Fitting antibody loops to a polar helical surface of Mmf1

A largely polar surface poses a chemical problem for a binder: each charged or hydrogen-bonding group that it buries gives up water and needs a new partner. The site considered here, on the mitochondrial protein Mmf1 from Helotiales, was mostly helical, with glutamates and glutamines interspersed among aromatic rings and small nonpolar side chains. All structures and changes in binding described here were predicted by computation, and none was measured.

The target sequence was: MSDKVAVNIATSKGTGILHNQAIVANGVVYCSGQVPADLTTGEIIAGGIQEHTHQCIRNLSAVLEEAGSCLEKAVKVNVFITDMKNFAAMNEVYVQYWGAVKPVRTCVCVRDLPRGADVEIECTALAGKESKL

The starting antibody Fv, comprising VH and VL, was: VH: QVQLVQSGAEVKKPGASVKLSCKASGYTPKFGLFHWVRQAPGQSLEWLGWISPYTGNTQYSQKFQDRVTITRDTSARTSYMELSSLRSGDTAVYFCARYSVPDGDGFTDYWGKGTLVTVSS VL: DIQMTQSPDSLAVSLGERATINCKSSQSLLEYYDNTHYLAWYQQKPGQPPKVLIYWTSKRESGVPDRFSASGSGTDFTLTISSLQAADVAVYYCHQYLFETQTFGQGTKVEIK

Predicted structure:
């Protein structure tokens, strides 16, 4: 019996052989990090940090929906940026996505990200769209 | 160039509601939130709230949260602000604004010309 | 809610002289994680919407003359016009933009003496 279930959006680009877009296990959805790529083309979208932050979170939302979850169910978010000068602009977008009970967060600045991205975001969420009790 | 085109002046009686619109024309990839800010004659600026044009989520000033509703129509690139239970103290020019924190090109702010709302019996 | 208090409420200054405006917040405007104060200064002329002059406490917006400068940290902030010109007659506002809510100071009217 497998205690973990792979989740991938069938039409998306850029799913490699080394990881899945998400794993569902023990009532939890574990999402791979998302760079600001258009999931239908696999290409980083045009624009600056704010357009890129929106795209990362929209990609996570799409993966969570495929897993039977949603952004409202996110409990932990990790944000990776390549320049702390982008922190405020990234946050201005980030704040738009969460309701009254915001997920916990780590934000760190790293030297480089995959595909030369300036932001990557991953999350962990509760499984299912509605919680009983 | 980005323009924020606001709806026309309104005259209302106490107890009524008013719904104002703000349409963004032109484009910029750096546009963030729609902000609503009012200014009574000879008075300071009062921030009412913001809405994300991307998610529809809002944040309201504590003073106005019980009377203000900010909405958006993404396809029309428009934000709406509705203020209910109007009273004479709500007579003001209501601005919409789109501004973002700096990202390397400075602090870019765009303001509408404002909409005068007059509340009188 | 963060309260923003400016002083003075109005200021009359001779042409070419220095104008100084103070702004005090009810709590620190420092974002701990980026070590940056989220404080801006706006200029508003009659019949016009406000226009940003300075952001992140001391960074001048493009096109703003270098006679405008600002400083501060924590809860105490200052805008200075080093040599007042006729075009600088306006109301000046400080503004906090720590994301959850926004607050403007009550404004300082600057006039020529």
């Amino acid at each position: 019996m497998s205690d973990k279930v792979a989740v991938n959006i069938a039409t998306s680009k850029g799913t490699g052989i080394l990881h899945n877009q998400a794993i569902v296990a023990n009532g939890v959805v574990y999402c791979s990090g998302q760079v600001p790529a258009d999931l239908t083309t696999g290409e980083i979208i045009a624009g600056g940090i704010q357009e890129h932050t929106h795209q990362c979170i929209r990609n996570l939302s799409a993966v969570l929906e495929e897993a039977g979850s949603c952004l409202e169910k996110a409990v932990k978010v990790n944000v990776f940026i390549t320049d702390m000068k982008n922190f405020a602009a990234m946050n201005e977008v980030y704040v738009q996505y969460w309701g009254a009970v915001k997920p916990v967060r780590t934000c760190v600045c790293v030297r480089d990200l995959p595909r030369g991205a300036d932001v990557e975001i991953e999350c962990t969420a509760l499984a299912g769209k509605e919680s009983k009790l | 160039q980005v323009q924020l085109v606001q709806s026309g002046a309104e005259v209302k009686k106490p107890g009524a509601s008013v719904k104002l619109s703000c349409k963004a024309s032109g484009y910029t990839p750096k546009f963030g939130l729609f902000h609503w800010v009012r200014q009574a004659p000879g008075q300071s600026l009062e921030w009412l709230g913001w809405i994300s044009p991307y998610t529809g989520n809002t944040q309201y000033s504590q003073k106005f949260q019980d009377r203000v509703t900010i909405t958006r129509d993404t396809s029309a690139r428009t934000s709406y602000m509705e203020l209910s239970s109007l009273r004479s103290g709500d007579t003001a020019v209501y601005f919409c604004a789109r501004y973002s924190v700096p990202d390397g090109d400075g602090f870019t702010d765009y303001w509408g010309k404002g909409t005068l709302v007059t509340v009188s019996s | 809610d963060i309260q923003m208090t400016q002083s003075p409420d109005s200021l009359a200054v001779s042409l070419g002289e220095r104008a100084t405006i103070n702004c005090k917040s009810s709590q620190s405007l420092l974002e701990y994680y980026d070590n940056t104060h989220y404080l801006a200064w706006y200029q508003q002329k009659p019949g016009q919407p406000p226009k940003v002059l300075i952001y992140w406490t001391s960074k001048r917006e493009s096109g703003v003359p270098d006679r405008f400068s600002a400083s501060g940290s924590g809860t105490d902030f200052t805008l200075t016009i080093s040599s007042l010109q006729a075009a600088d007659v306006a109301v000046y506002y400080c503004h906090q933009y720590l994301f959850e809510t926004q607050t403007f100071g009550q404004g300082t009217k600057v006039e020529i003496k």

Residues were numbered sequentially along each chain, without an antibody numbering scheme. Each variant was made from and compared with the running best, initially the starting Fv.

VH p.Pro29Asp + p.Thr55Ile was predicted to be deleterious. Pro29 in CDR-H1 had made no stable contact, whereas Thr55 in CDR-H2 had lain against target Gln96 and Tyr97 and hydrogen-bonded to the Gln96 backbone. Isoleucine's lack of a hydroxyl offered a plausible explanation, but the variant could not be placed reliably on the target.

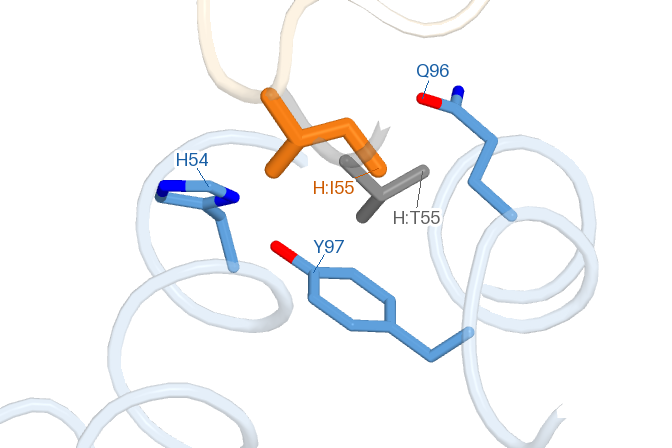
VH p.Thr55Ile is shown with the old side chain in gray, the new in orange, and target His54, Gln96 and Tyr97 in blue. Each close-up shows one of several predicted models, with close polar atoms joined by dashes; the text goes by what most predictions agree on, which may be fewer bonds.

With VH p.Leu33Phe + p.Tyr99Gly, predicted affinity fell sharply. Leu33 in CDR-H1 had rested on target Gln96, and Tyr99 in CDR-H3 had grazed target Glu92. The new contacts were uncertain, although added bulk at the first position or a cavity at the second might have disturbed the loops.

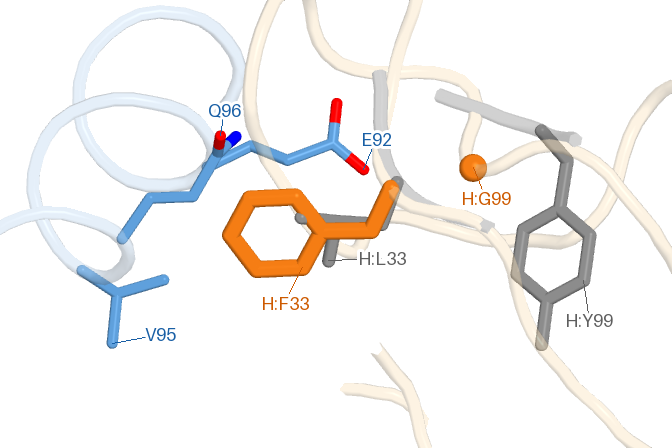
VH p.Leu33Phe + p.Tyr99Gly is superimposed on the earlier pose, beside target Glu92, Val95 and Gln96.

VH p.Ser52Arg + p.Tyr54His was predicted to be very harmful. In CDR-H2, Ser52 had hydrogen-bonded to target Gln96, and Tyr54 had leaned on target His54. No dependable binding geometry emerged, but a long, charged arginine may have fitted poorly where serine had sat close to the target.

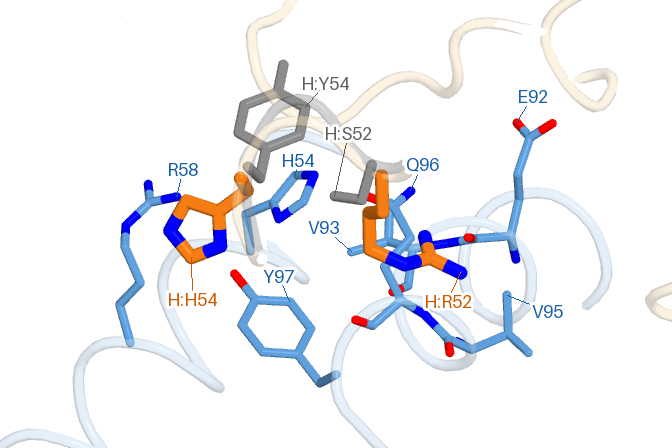
VH p.Ser52Arg + p.Tyr54His is overlaid on the earlier pose, near target His54, Glu92, Gln96 and Tyr97.

The modelled interface deteriorated markedly with VH p.Leu33Gly + p.Ser100Glu. Glycine removed the side chain that had met target Gln96, while glutamate put a negative charge where CDR-H3 had brushed target Glu92. Lost packing and charge repulsion were both possible, although the variant's position remained unresolved.

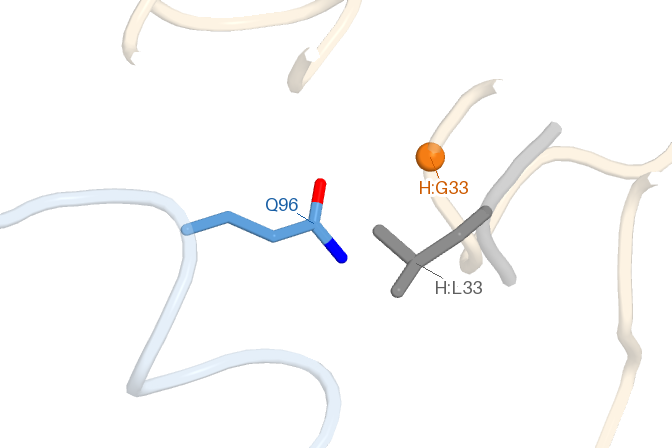
VH p.Leu33Gly is shown beside target Gln96.

For VH p.Tyr54Trp + p.Val101Pro, predicted affinity was lower. Val101 in CDR-H3 had contacted target Ala88 and Glu92, bonding to the latter through its backbone. Proline lacks the amide hydrogen for such a bond, and tryptophan enlarged the ring facing target His54. Either could have mattered, but the modelled complex was too uncertain to tell.

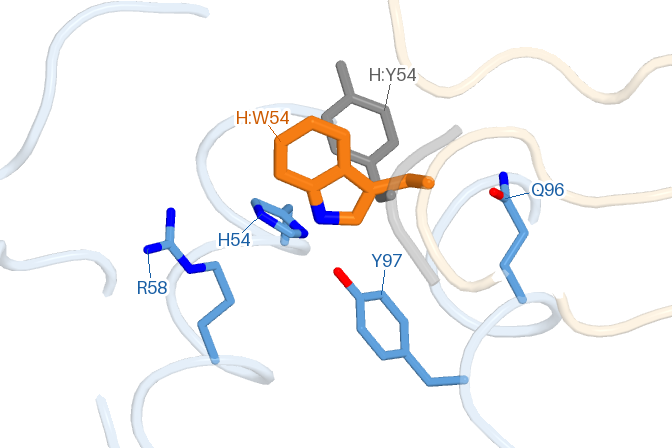
VH p.Tyr54Trp is shown with target His54, Arg58, Gln96 and Tyr97.

VH p.Gly32Ser + p.Phe107Tyr was predicted to be neutral. Neither position, in CDR-H1 and CDR-H3 respectively, engaged the target consistently before or after. VH Phe31 gained contact with target Val93, and VH Tyr54 formed hydrogen bonds to target His54 and Arg58, without evident net benefit. The starting Fv remained the running best.

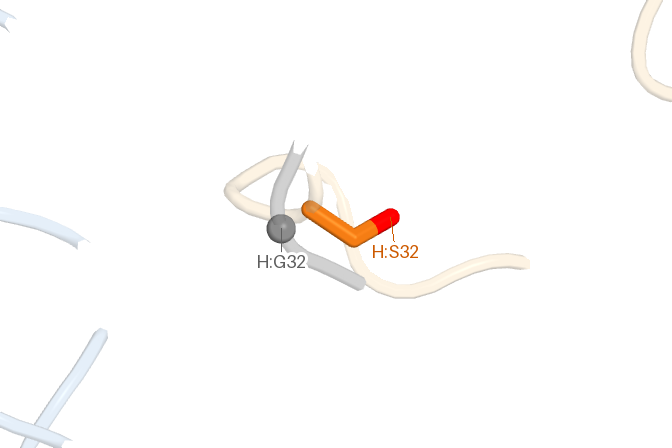
VH p.Gly32Ser is shown with no target residue close enough to draw.

Predicted affinity rose with VH p.Pro102Gly + p.Asp105Gly, which became the running best. Neither original CDR-H3 residue had held a stable contact; afterwards Gly102 only skimmed target Ala89, and Gly105 stayed free. These contacts did not explain the gain. Removing a rigid ring and a charge may have let the loop settle more favorably.

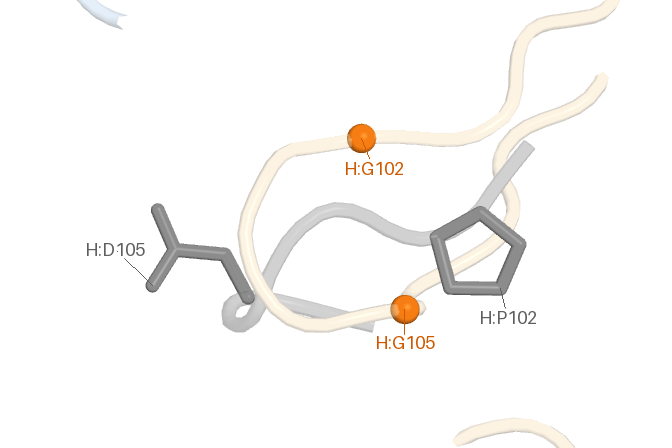
VH p.Pro102Gly + p.Asp105Gly is shown with no target residue within drawing distance.

VH p.Phe31Tyr + p.Asp103Tyr was predicted to be harmful. In CDR-H1, Tyr31 kept the contacts of phenylalanine with target Gln50, Glu51 and His54 but lost a backbone hydrogen bond to Gln96. In CDR-H3, Asp103 had lightly touched target Gly48, Ile49 and Gln50, whereas Tyr103 bonded to target Asp83 and lay against Lys85 and Asn86. VH Gly104 gained a backbone bond to target Lys85 and VH Ser100 lost its bond to target Glu92, suggesting a costly redirection of the loop.

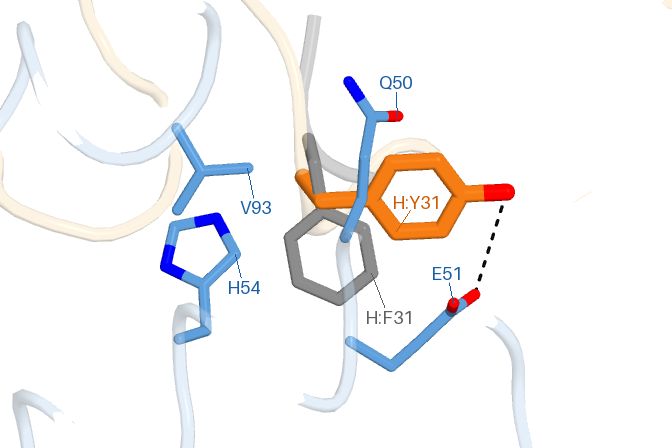
VH p.Phe31Tyr is shown against target Gln50, Glu51, His54 and Val93.

With VH p.Thr55Ile + VL p.Tyr33Glu, predicted affinity fell. VH Ile55 still met target Gln96 and Tyr97 but lacked the hydrogen bond to the Gln96 backbone. Glu33 in CDR-L1 preserved the contact with target Phe87 and added a salt bridge to target Arg105. That ion pair apparently could not offset the loss of the threonine hydroxyl, the tyrosine ring, or both.

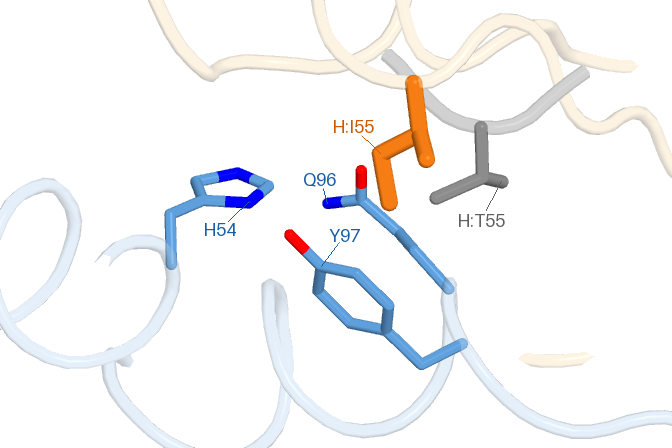
VH p.Thr55Ile is shown next to target His54, Gln96 and Tyr97.

VH p.Gly32Ser + p.Tyr54Thr was predicted to be beneficial and was carried forward. VH position 32 still made no lasting contact, and Thr54 exchanged the ring's packing against target His54 for glancing contacts with that residue, Gln96 and Tyr97. In CDR-H3, the Gly102 backbone now bonded to target Glu92, and Asp103 to the backbone of target Gln50. The smaller residue at VH position 54 may have allowed better seating, since Ser32 had already appeared in a neutral variant, but neither mutation was tested alone.

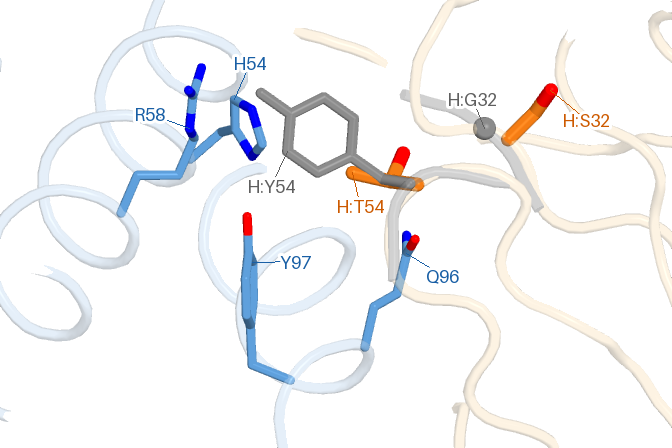
VH p.Gly32Ser + p.Tyr54Thr is shown with target His54, Arg58, Gln96 and Tyr97.

Predicted affinity was much lower for VH p.Leu33Phe + p.Gly102Ser. VH Phe33 reached target Val95 as well as Gln96, but Ser102 lost the backbone bond to target Glu92 and only grazed Ala89. The salt bridge from VH Lys30 to target Glu51 also disappeared, as did the hold of VH Asp103 on target Gln50. Despite new hydrogen bonds elsewhere, the added bulk seemed to displace useful polar contacts.

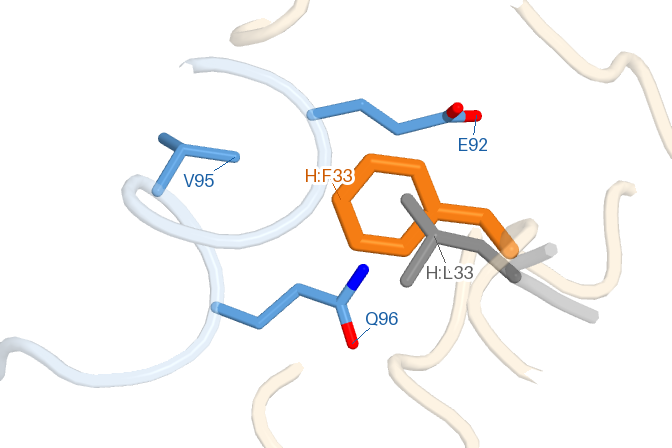
VH p.Leu33Phe is shown facing target Glu92, Val95 and Gln96.

The modelled interface improved with VH p.Thr54Ile + VL p.Glu31Gln, giving a new running best. VH Ile54 packed against target His54, Gln96 and Tyr97, which threonine had scarcely reached, while Gln31 in CDR-L1 kept the contact with target Phe87 without a charge. VH Val101 gained contact with target Ala89, although VL Phe99 left target Glu92 and Val95. A snugger aliphatic fit and easier burial of a neutral amide could each have contributed.

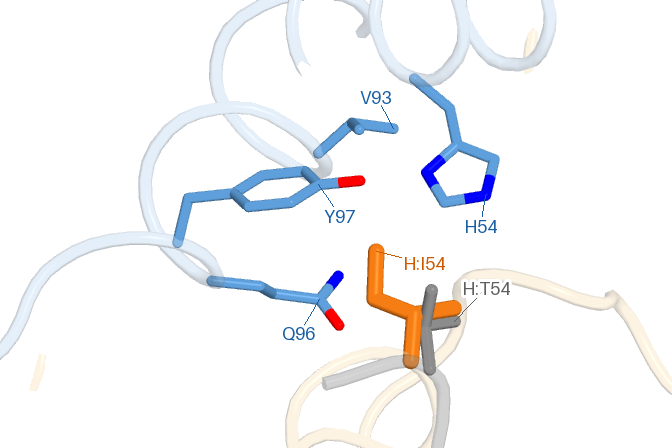
VH p.Thr54Ile is shown among target His54, Val93, Gln96 and Tyr97.

VH p.Leu33Phe + VL p.Tyr38Trp was predicted to be strongly deleterious. VH Phe33 again added target Val95 to its Gln96 contact, and Trp38 in CDR-L1 lost the faint contact of tyrosine with target Ala88. VH Ile54 and Thr55 lost packing against target His54 and Gln96 respectively, and VH Gly102 lost its bond to target Glu92. The phenyl ring may have wedged neighboring loops away.

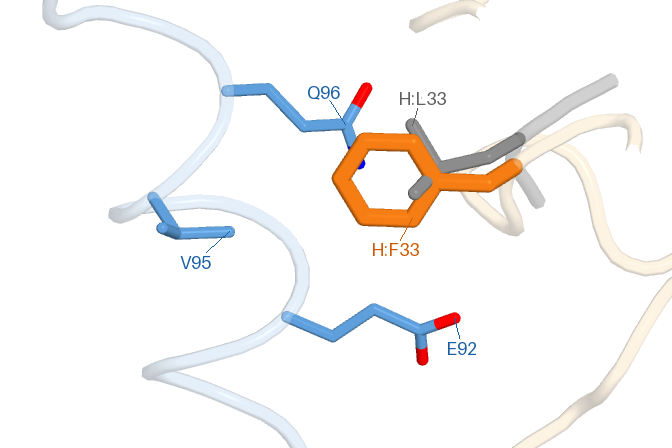
VH p.Leu33Phe is shown alongside target Glu92, Val95 and Gln96.

For VH p.Thr55Phe + p.Asp103Tyr, predicted affinity fell steeply. Phe55 stayed against target Gln96 and Tyr97 without the threonine hydrogen bond. Tyr103 gave up the bonds of aspartate to the backbone of target Ile49 and Gln50, turning again to Asp83, Lys85 and Asn86. A carboxylate probably suited the exposed backbone amides at the start of that helix. The polar links from VH Lys30 and Gly102 to the target were also lost.

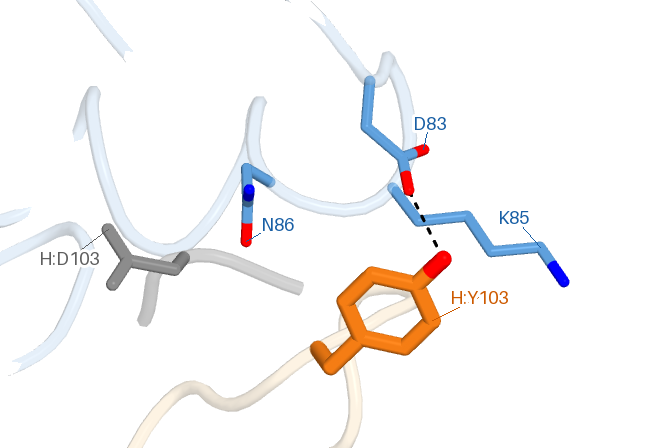
VH p.Asp103Tyr is shown near target Asp83, Lys85 and Asn86, with the old binder superimposed on the new pose.

VH p.Thr55His + p.Ser100Asn was predicted to be highly harmful. Asn100 hydrogen-bonded to target Glu92, which serine had only brushed, but VH Gly102 lost its own bond there. His55 retained contact with target Gln96 and Tyr97, yet both it and VH Asn57 lost their bonds to the Gln96 backbone, and VH Ile54 parted from target His54. The new bond appeared to be poor compensation for a disrupted network.

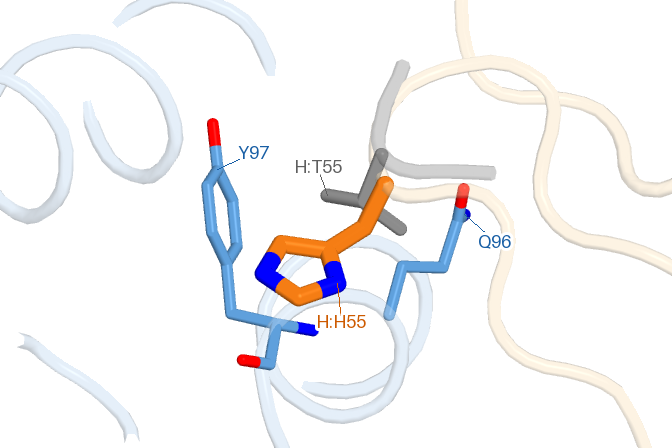
VH p.Thr55His is shown beside target Gln96 and Tyr97.

The best design overall carried VH p.Gly32Ser + p.Tyr54Ile + p.Pro102Gly + p.Asp105Gly and VL p.Glu31Gln. Its predicted affinity was much higher than that of the starting Fv, and its interface was modelled with moderate confidence.

Its sequence was: VH: QVQLVQSGAEVKKPGASVKLSCKASGYTPKFSLFHWVRQAPGQSLEWLGWISPITGNTQYSQKFQDRVTITRDTSARTSYMELSSLRSGDTAVYFCARYSVGDGGGFTDYWGKGTLVTVSS VL: DIQMTQSPDSLAVSLGERATINCKSSQSLLQYYDNTHYLAWYQQKPGQPPKVLIYWTSKRESGVPDRFSASGSGTDFTLTISSLQAADVAVYYCHQYLFETQTFGQGTKVEIK

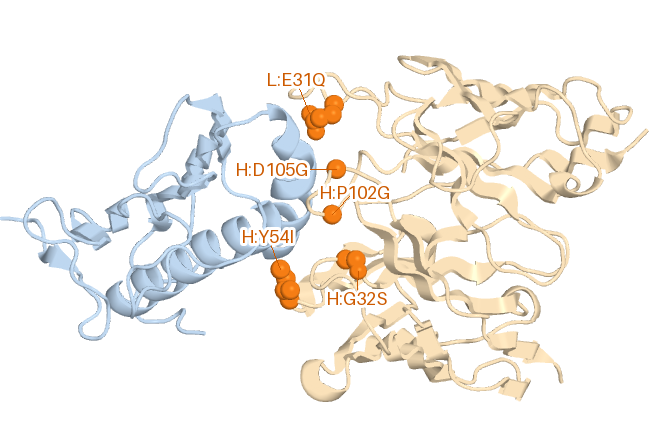
The whole final complex is shown with the target in pale blue, the binder in pale orange, and side chains that differ from the start as orange spheres.

Taken together, the predictions favored compact side chains around target Gln96 and Tyr97: leucine at VH 33, small hydrogen-bonding residues at VH 52, 55 and 57, and a branched aliphatic residue at VH 54. In CDR-H3 they favored glycines at 102 and 105, backbone bonds from Val101 and Gly102 to target Glu92, and Asp103 against the backbone of target Ile49 and Gln50. Around this center, VH Phe31 covered target Gln50, Glu51, His54 and Val93, while VL Gln31, Tyr33 and Asp34 met target Phe87. VH Lys30 and VL Glu100 paired with target Glu51 and Lys102, respectively.

Because mutations came in pairs, each preference remained an inference. The predictions most consistently disfavored variants that replaced VH Leu33 with phenylalanine or glycine, removed the VH Thr55 hydroxyl, or put tyrosine in place of VH Asp103. On this surface, they favored preserving backbone hydrogen bonds over adding contacts through larger aromatic rings.